# Fitting a nanobody to a YbjN domain protein

How does a binder cover a surface where oily side chains lie next to charged ones? Nonpolar groups gain from being buried, while charges give up water at a cost that a suitable partner must repay. Our target, a YbjN domain-containing protein from *Corynebacterium argentoratense*, poses this problem on a set of strands and neighboring loops.

Target sequence, possibly one domain of the protein: MPTNSTNDSAHPDACTPVDAERIRAFTYKLGVTATLNGSTVAYAYPEATFGFSVLDIPQQPQQLVSEAVWSSAVPTQDAPLVLAACNEWNLHNITPALHFIEPGGDHAGYLALRMHRSAIVDAGLSDNQLGAFITTTIELGRRCCAWLETQLPNAINAADVKGQ

Starting nanobody: QVQLQESGGGLVQPGGSLRLSCAASGSVFRLYYAGWYRQAPGKQREQVATITDGGTINYADSVKGRFTISRDNAKNTVYLQMNSLKPEDTAVYYCNAVLSTYTPFIQQSWGQGTQVTVSS

The predicted pose of the binder on its target:
Amino acid sequence: MPTNSTNDSAHPDACTPVDAERIRAFTYKLGVTATLNGSTVAYAYPEATFGFSVLDIPQQPQQLVSEAVWSSAVPTQDAPLVLAACNEWNLHNITPALHFIEPGGDHAGYLALRMHRSAIVDAGLSDNQLGAFITTTIELGRRCCAWLETQLPNAINAADVKGQ
Amino acid sequence: QVQLQESGGGLVQPGGSLRLSCAASGSVFRLYYAGWYRQAPGKQREQVATITDGGTINYADSVKGRFTISRDNAKNTVYLQMNSLKPEDTAVYYCNAVLSTYTPFIQQSWGQGTQVTVSS
């Protein structure tokens, strides 16, 4: 019977502010070690690293943002295939948004593929909502990576790129 | 880590113009926010102009109509065009950005500042 003070009761469905510590707490449910770098909590999987950050930008509602980096790199001569893959994925999938960049430097000659998702969280999230965001982001991102493996035959592990 | 470098400051007469640049060094994936701030001696740092990833722009009342913020994502550079400069605009101008890099980490970074002096 919840006749106690609201300050003395924690309810898993209560919406509370999202921060890095709440995000990091999901490491045990995911079974993957979390890495904290600044305000970003990252979960590394064989095919991608998923970073989660809370953004506070002036005059904008607070956002929870996920960016993920596919662990493979694609030679730049395959840019037409990468463009077509990104377009095809984004045409049929609301999330994650799929993009590519040319990082340069030690990765010169290669493209990197990245996934993005965000949600407005300035009213907070319950633990169930936060957990759902994290787990679905990772699940859908890993599906995107598996799909990319079927589309980009010349992709190699980014760790094998020159300068590694 | 991405570093921000301002340039374009200097000495100019009242009514003159300057264009400040803020260039990000390193591999930037996405620029979520950039802003210009200024601090005159003995005063608090104040927001001058800001631009978001979605293109929302805000200006301090004291610079509206005279200053224009813009960005060039290909160069990872943010600009502040300052026209009709007044002695009251004299300050060190700082660039601030929230961005992500090749690794999926989001950073908030400040530049070192560039001096703008408006005097006859």

Residues are numbered sequentially along each chain, without an antibody numbering scheme. All structures, and all judgments of whether binding rises, falls or holds, come from computation rather than measurement. Each mutant is made from and compared with the parent sequence, meaning the best design so far.

## F105D

Binder F105, in CDR3, rests against target N37 and T40. Set against the parent sequence, F105D is predicted to be an equivalent binder.

Aspartate keeps only the N37 contact, and binder S27, T101 and Y102 lose hydrogen bonds to the target. The aromatic ring seems dispensable beside these polar neighbors. The parent stays.

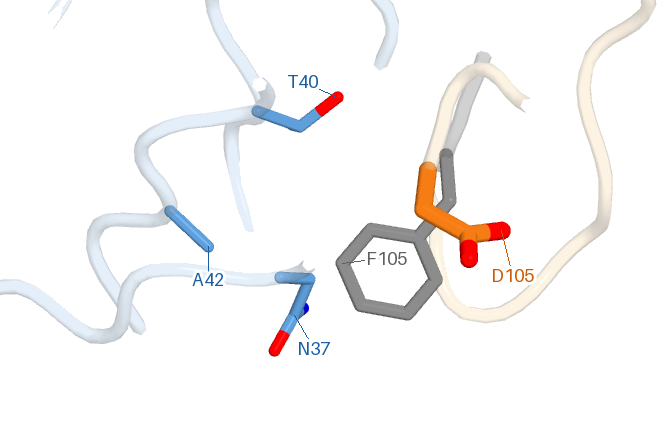
F105D near target N37, T40 and A42, with the old side chain gray, the new one orange and target residues blue. These views use one predicted model apiece and draw its polar contacts as dashes; some don't hold up in repeat predictions, and the text doesn't count them.

## P104I

Binder P104 sits against target T49, G51, E67 and V69. With isoleucine here, predicted binding moves downward, so the mutation is dropped.

I104 trades target G51 for A68. Binder T103 gains a backbone hydrogen bond, but S27 and R30 lose their hydrogen bonds and F29 leaves target E67. Proline's compact, rigid ring probably sets a loop shape that isoleucine cannot reproduce.

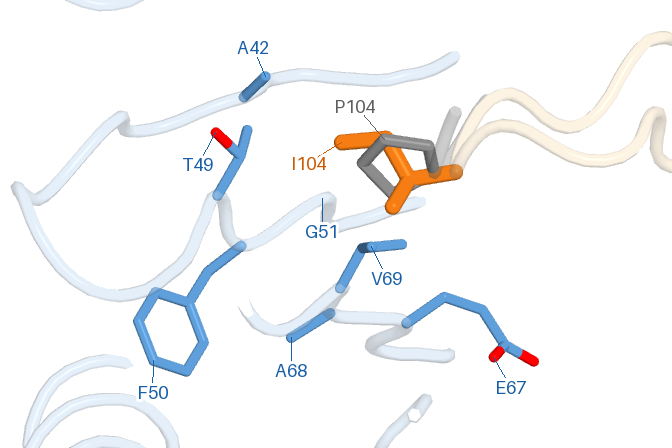
P104I among target T49, G51, E67, A68 and V69.

## F29K

In CDR1, binder F29 lies against target E67, I101 and R114. F29K weakens predicted binding greatly and is discarded.

The complex cannot be modelled reliably, so the new contacts are unknown. Lysine might pair with target E67, but a charge plausibly fares badly beside nonpolar I101 and positive R114.

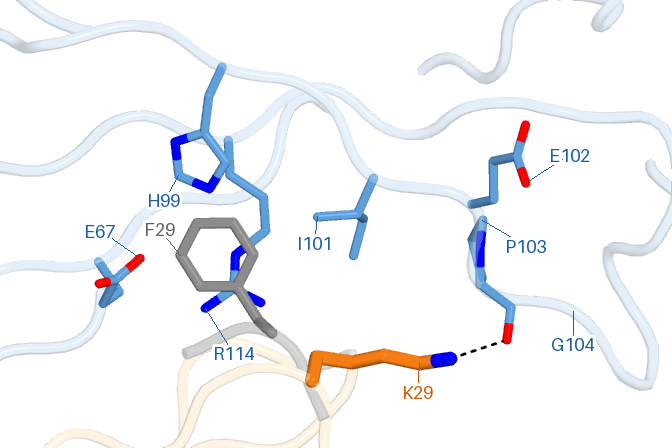
F29K with target E67, H99, I101, P103 and R114.

## Y32V and P104K

Binder Y32 covers target L55, V65 and E67 and hydrogen-bonds to E67, while binder P104 contacts target T49, G51, E67 and V69. The double mutant is expected to bind far more weakly, and the parent stays.

No trustworthy binding geometry emerges. Valine lacks tyrosine's reach and hydroxyl, and lysine puts a flexible charge in place of a rigid ring. Either or both could be responsible.

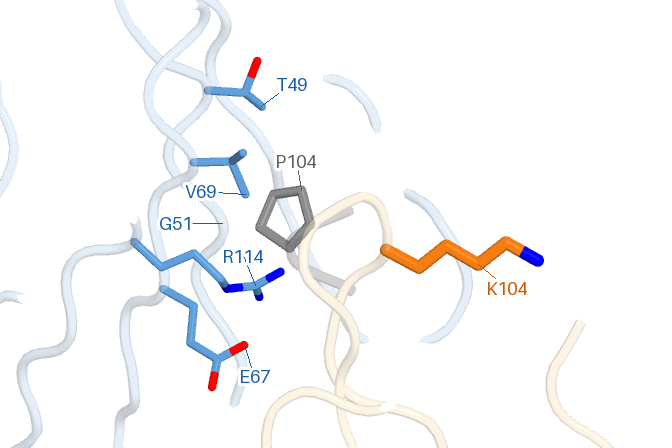
P104K, with the mutant laid onto the parent's pose, near target T49, G51, E67, V69 and R114.

## V98I

Binder V98, in CDR3, only grazes target L55. Computed binding goes up with V98I, and this mutant becomes the parent sequence.

Isoleucine brushes target L55, D56 and I57. Its extra carbon may fill a little space beside the nonpolar L55 and I57, though such light contacts explain the gain only partly.

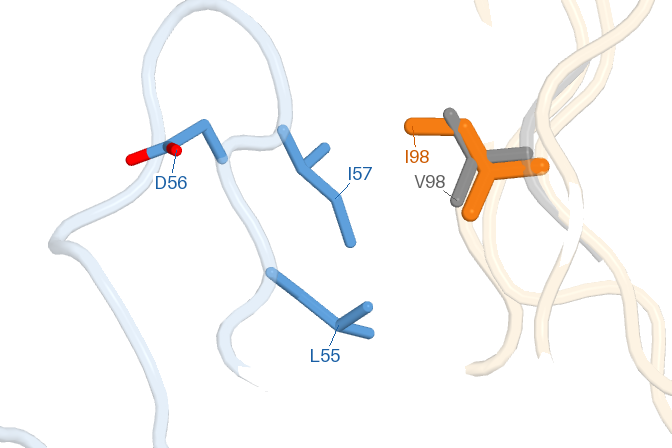
V98I beside target L55, D56 and I57.

## T101N and F105P

Binder T101 hydrogen-bonds through its backbone to target R114, and binder F105 now touches target N37, T40 and A42. Together, T101N and F105P weaken predicted binding, so neither is kept.

N101 loses the hydrogen bond. P105 retains target N37 and T40, but binder P104 pulls away from T49, E67 and V69. Consecutive prolines may distort the loop, although the two mutations' effects cannot be separated.

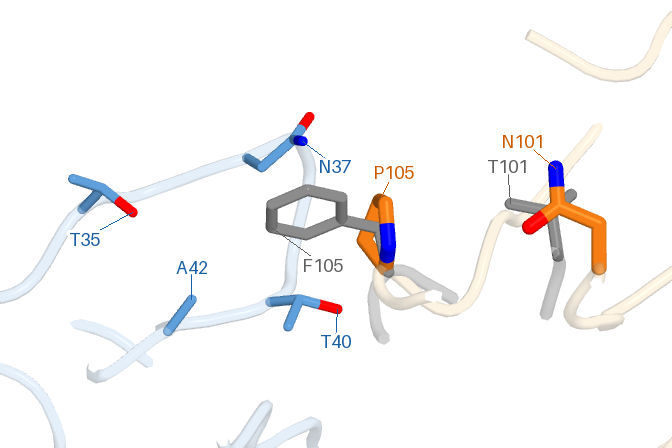
F105P and T101N, with target T35, N37, T40 and A42.

## T101Q

Binder T101, with its backbone bond to target R114, now changes alone. T101Q is a stronger binder than the parent in the prediction and is carried forward.

Q101 makes the same backbone bond and nothing new, so contacts do not explain the improvement. An effect on loop conformation is one possibility.

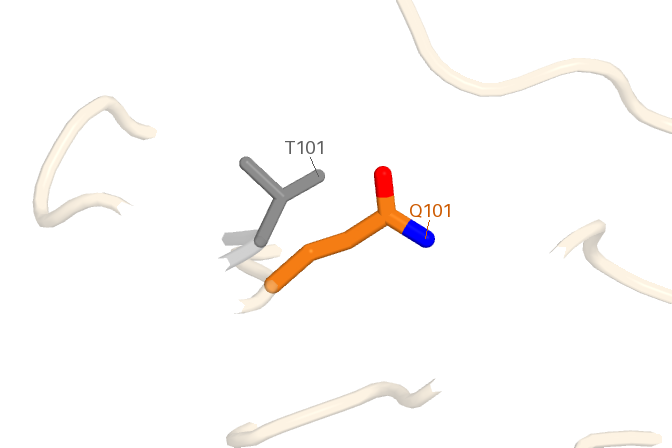
T101Q, with no target residue close enough to be drawn.

## I106E

Binder I106 lies against target S53, L55, V65 and E67, and its backbone hydrogen-bonds to T40. Predicted binding falls steeply with I106E, which is set aside.

The mutant has no dependable modelled pose. Glutamate would likely bury a negative charge against target L55 and V65, close to the like charge of E67.

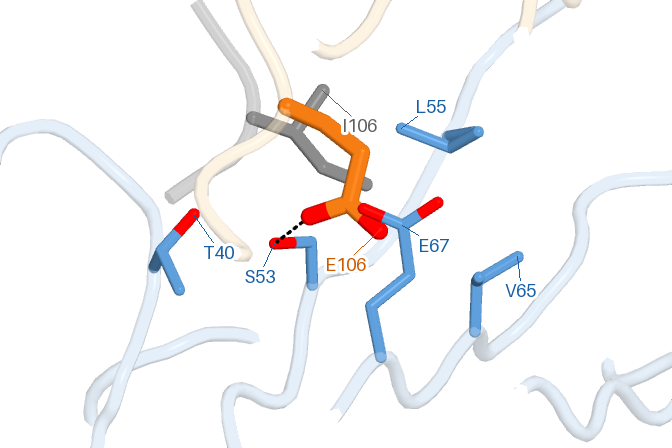
I106E among target T40, S53, L55, V65 and E67.

## R30E

In the current parent, binder R30 leans on target H116. R30E lowers predicted binding, so arginine stays.

E30 leaves H116 and only skims target E67. Binder F29, Y32 and P104 also lose contacts. Charge repulsion from E67 and loss of arginine's long reach are both plausible causes.

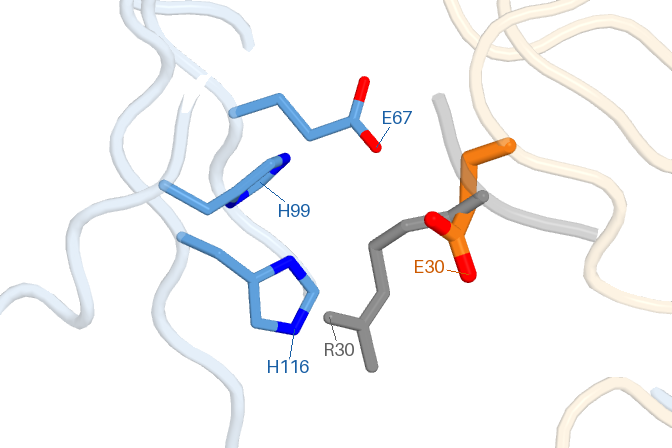
R30E near target E67, H99 and H116.

## I106T

Binder I106, which covers target S53, L55, V65 and E67, now becomes threonine, also branched but smaller and polar. This mutant is predicted to bind much more weakly than the parent and is dropped.

T106 keeps the T40 backbone bond and the L55 contact and adds hydrogen bonds to target E67, but loses S53 and V65. Taken with I106E, this suggests that nonpolar bulk matters more here than extra hydrogen bonds.

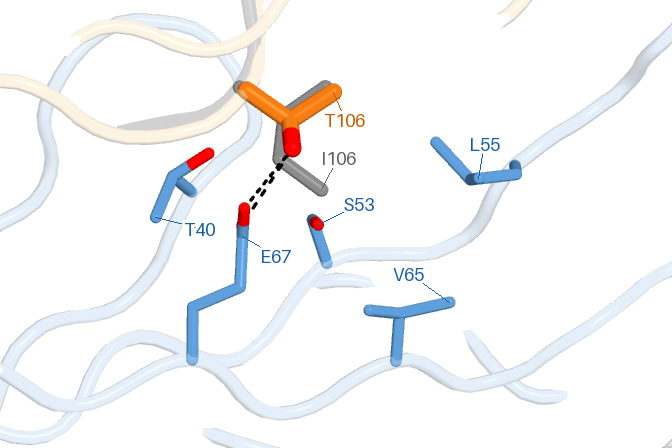
I106T among target T40, S53, L55, V65 and E67.

## F105D with I98 and Q101 present

Binder F105 touches target N37, T40 and A42 in this parent. Computed binding holds about level with aspartate, and the parent is unchanged.

D105 contacts only target T40. The same result in two backgrounds supports the idea that this position needs no large hydrophobic group.

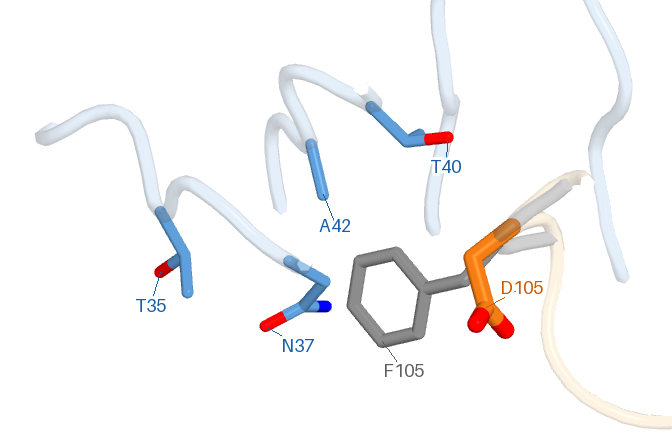
F105D near target T35, N37, T40 and A42.

## S100K

Binder S100 hydrogen-bonds to target E67. S100K sharply weakens predicted binding and is not kept.

Lysine does form a salt bridge with E67, but binder F29 loses its contacts with target E67, H99 and R114. The long side chain probably crowds a space suited to serine. An ion pair can cost more in nearby packing than it returns.

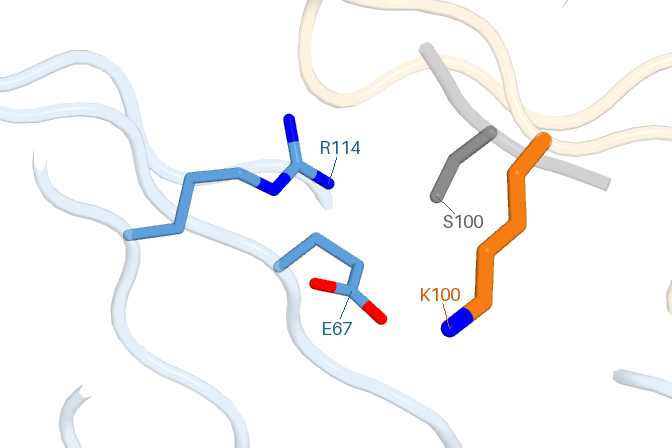
S100K with target E67 and R114.

## Q101K

Binder Q101 holds target R114 through its backbone. Q101K is modelled as a weaker binder than the parent, so glutamine remains.

K101 makes no lasting target contact. Binder N58 also loses a hydrogen bond to target Q59, and binder P104 leaves G51. Since lysine and glutamine are both long and unbranched, the positive charge is the likelier problem, perhaps through repulsion from R114.

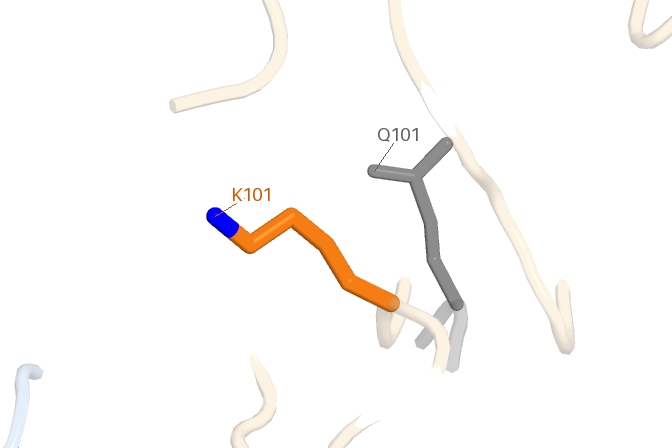
Q101K, with no target residue near enough to be drawn.

## F29M and F105V

Binder F29 contacts target E67, H99, I101 and R114, and binder F105 contacts target N37, T40 and A42. Predicted binding rises with the pair, and this mutant becomes the parent sequence.

M29 keeps target I101 and R114, gives up E67 and H99, and reaches P103. V105 keeps target N37 and T40. Binder N58, P104 and I106 each lose a contact. Flexible, uncharged methionine may fit its patch better, or the smaller valine may help, but neither is tested alone.

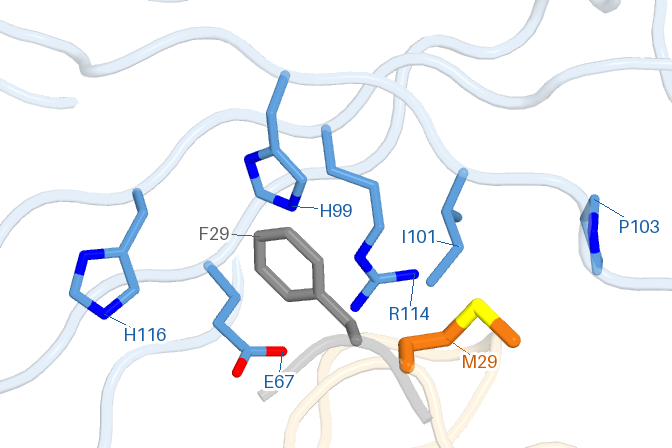
F29M with target E67, H99, I101, P103, R114 and H116.

## N58R

Binder N58, in CDR2, now makes only glancing contact with target Q59. N58R leaves predicted binding essentially as it is, and the parent stays.

Arginine lies more fully against Q59, but this loop contact is probably too peripheral to matter much.

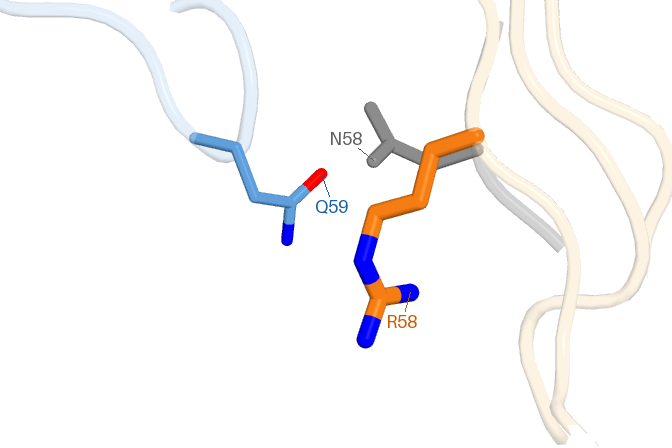
N58R beside target Q59.

## The resulting design

The best design carries F29M, V98I, T101Q and F105V. It is predicted to bind far better than the starting nanobody, with a confidently modelled interface.

Final sequence: QVQLQESGGGLVQPGGSLRLSCAASGSVMRLYYAGWYRQAPGKQREQVATITDGGTINYADSVKGRFTISRDNAKNTVYLQMNSLKPEDTAVYYCNAILSQYTPVIQQSWGQGTQVTVSS

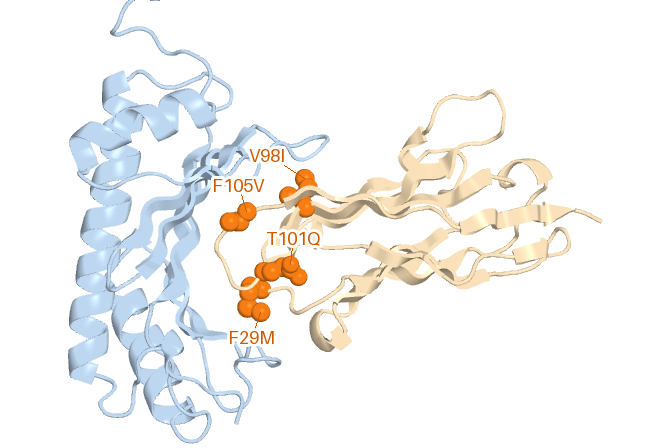
The final complex, with the target pale blue, the binder pale orange and side chains that differ from the start as orange spheres.

## What this target wants

The predictions favor nonpolar cover over target L55 and V65, supplied by binder I106 and Y32, with I98 at the edge. They favor an uncharged, hydrophobic residue at binder 29 against target I101, proline at binder 104 against target T49 and V69, and arginine at binder 30 against target H116.

In the favored models, target E67 takes hydrogen bonds from neutral partners, binder Y32 and the small S100. Target R114 bonds to the backbone of binder Y102 and of position 101, where glutamine does best. Binder positions 58 and 105 appear more forgiving.

The predictions argue against lysine at binder 29, 100 or 101, glutamate at 30, isoleucine at 104, and polar or charged replacements at 106. On this surface, they do not favor a new salt bridge or hydrogen bond that comes at the expense of close packing.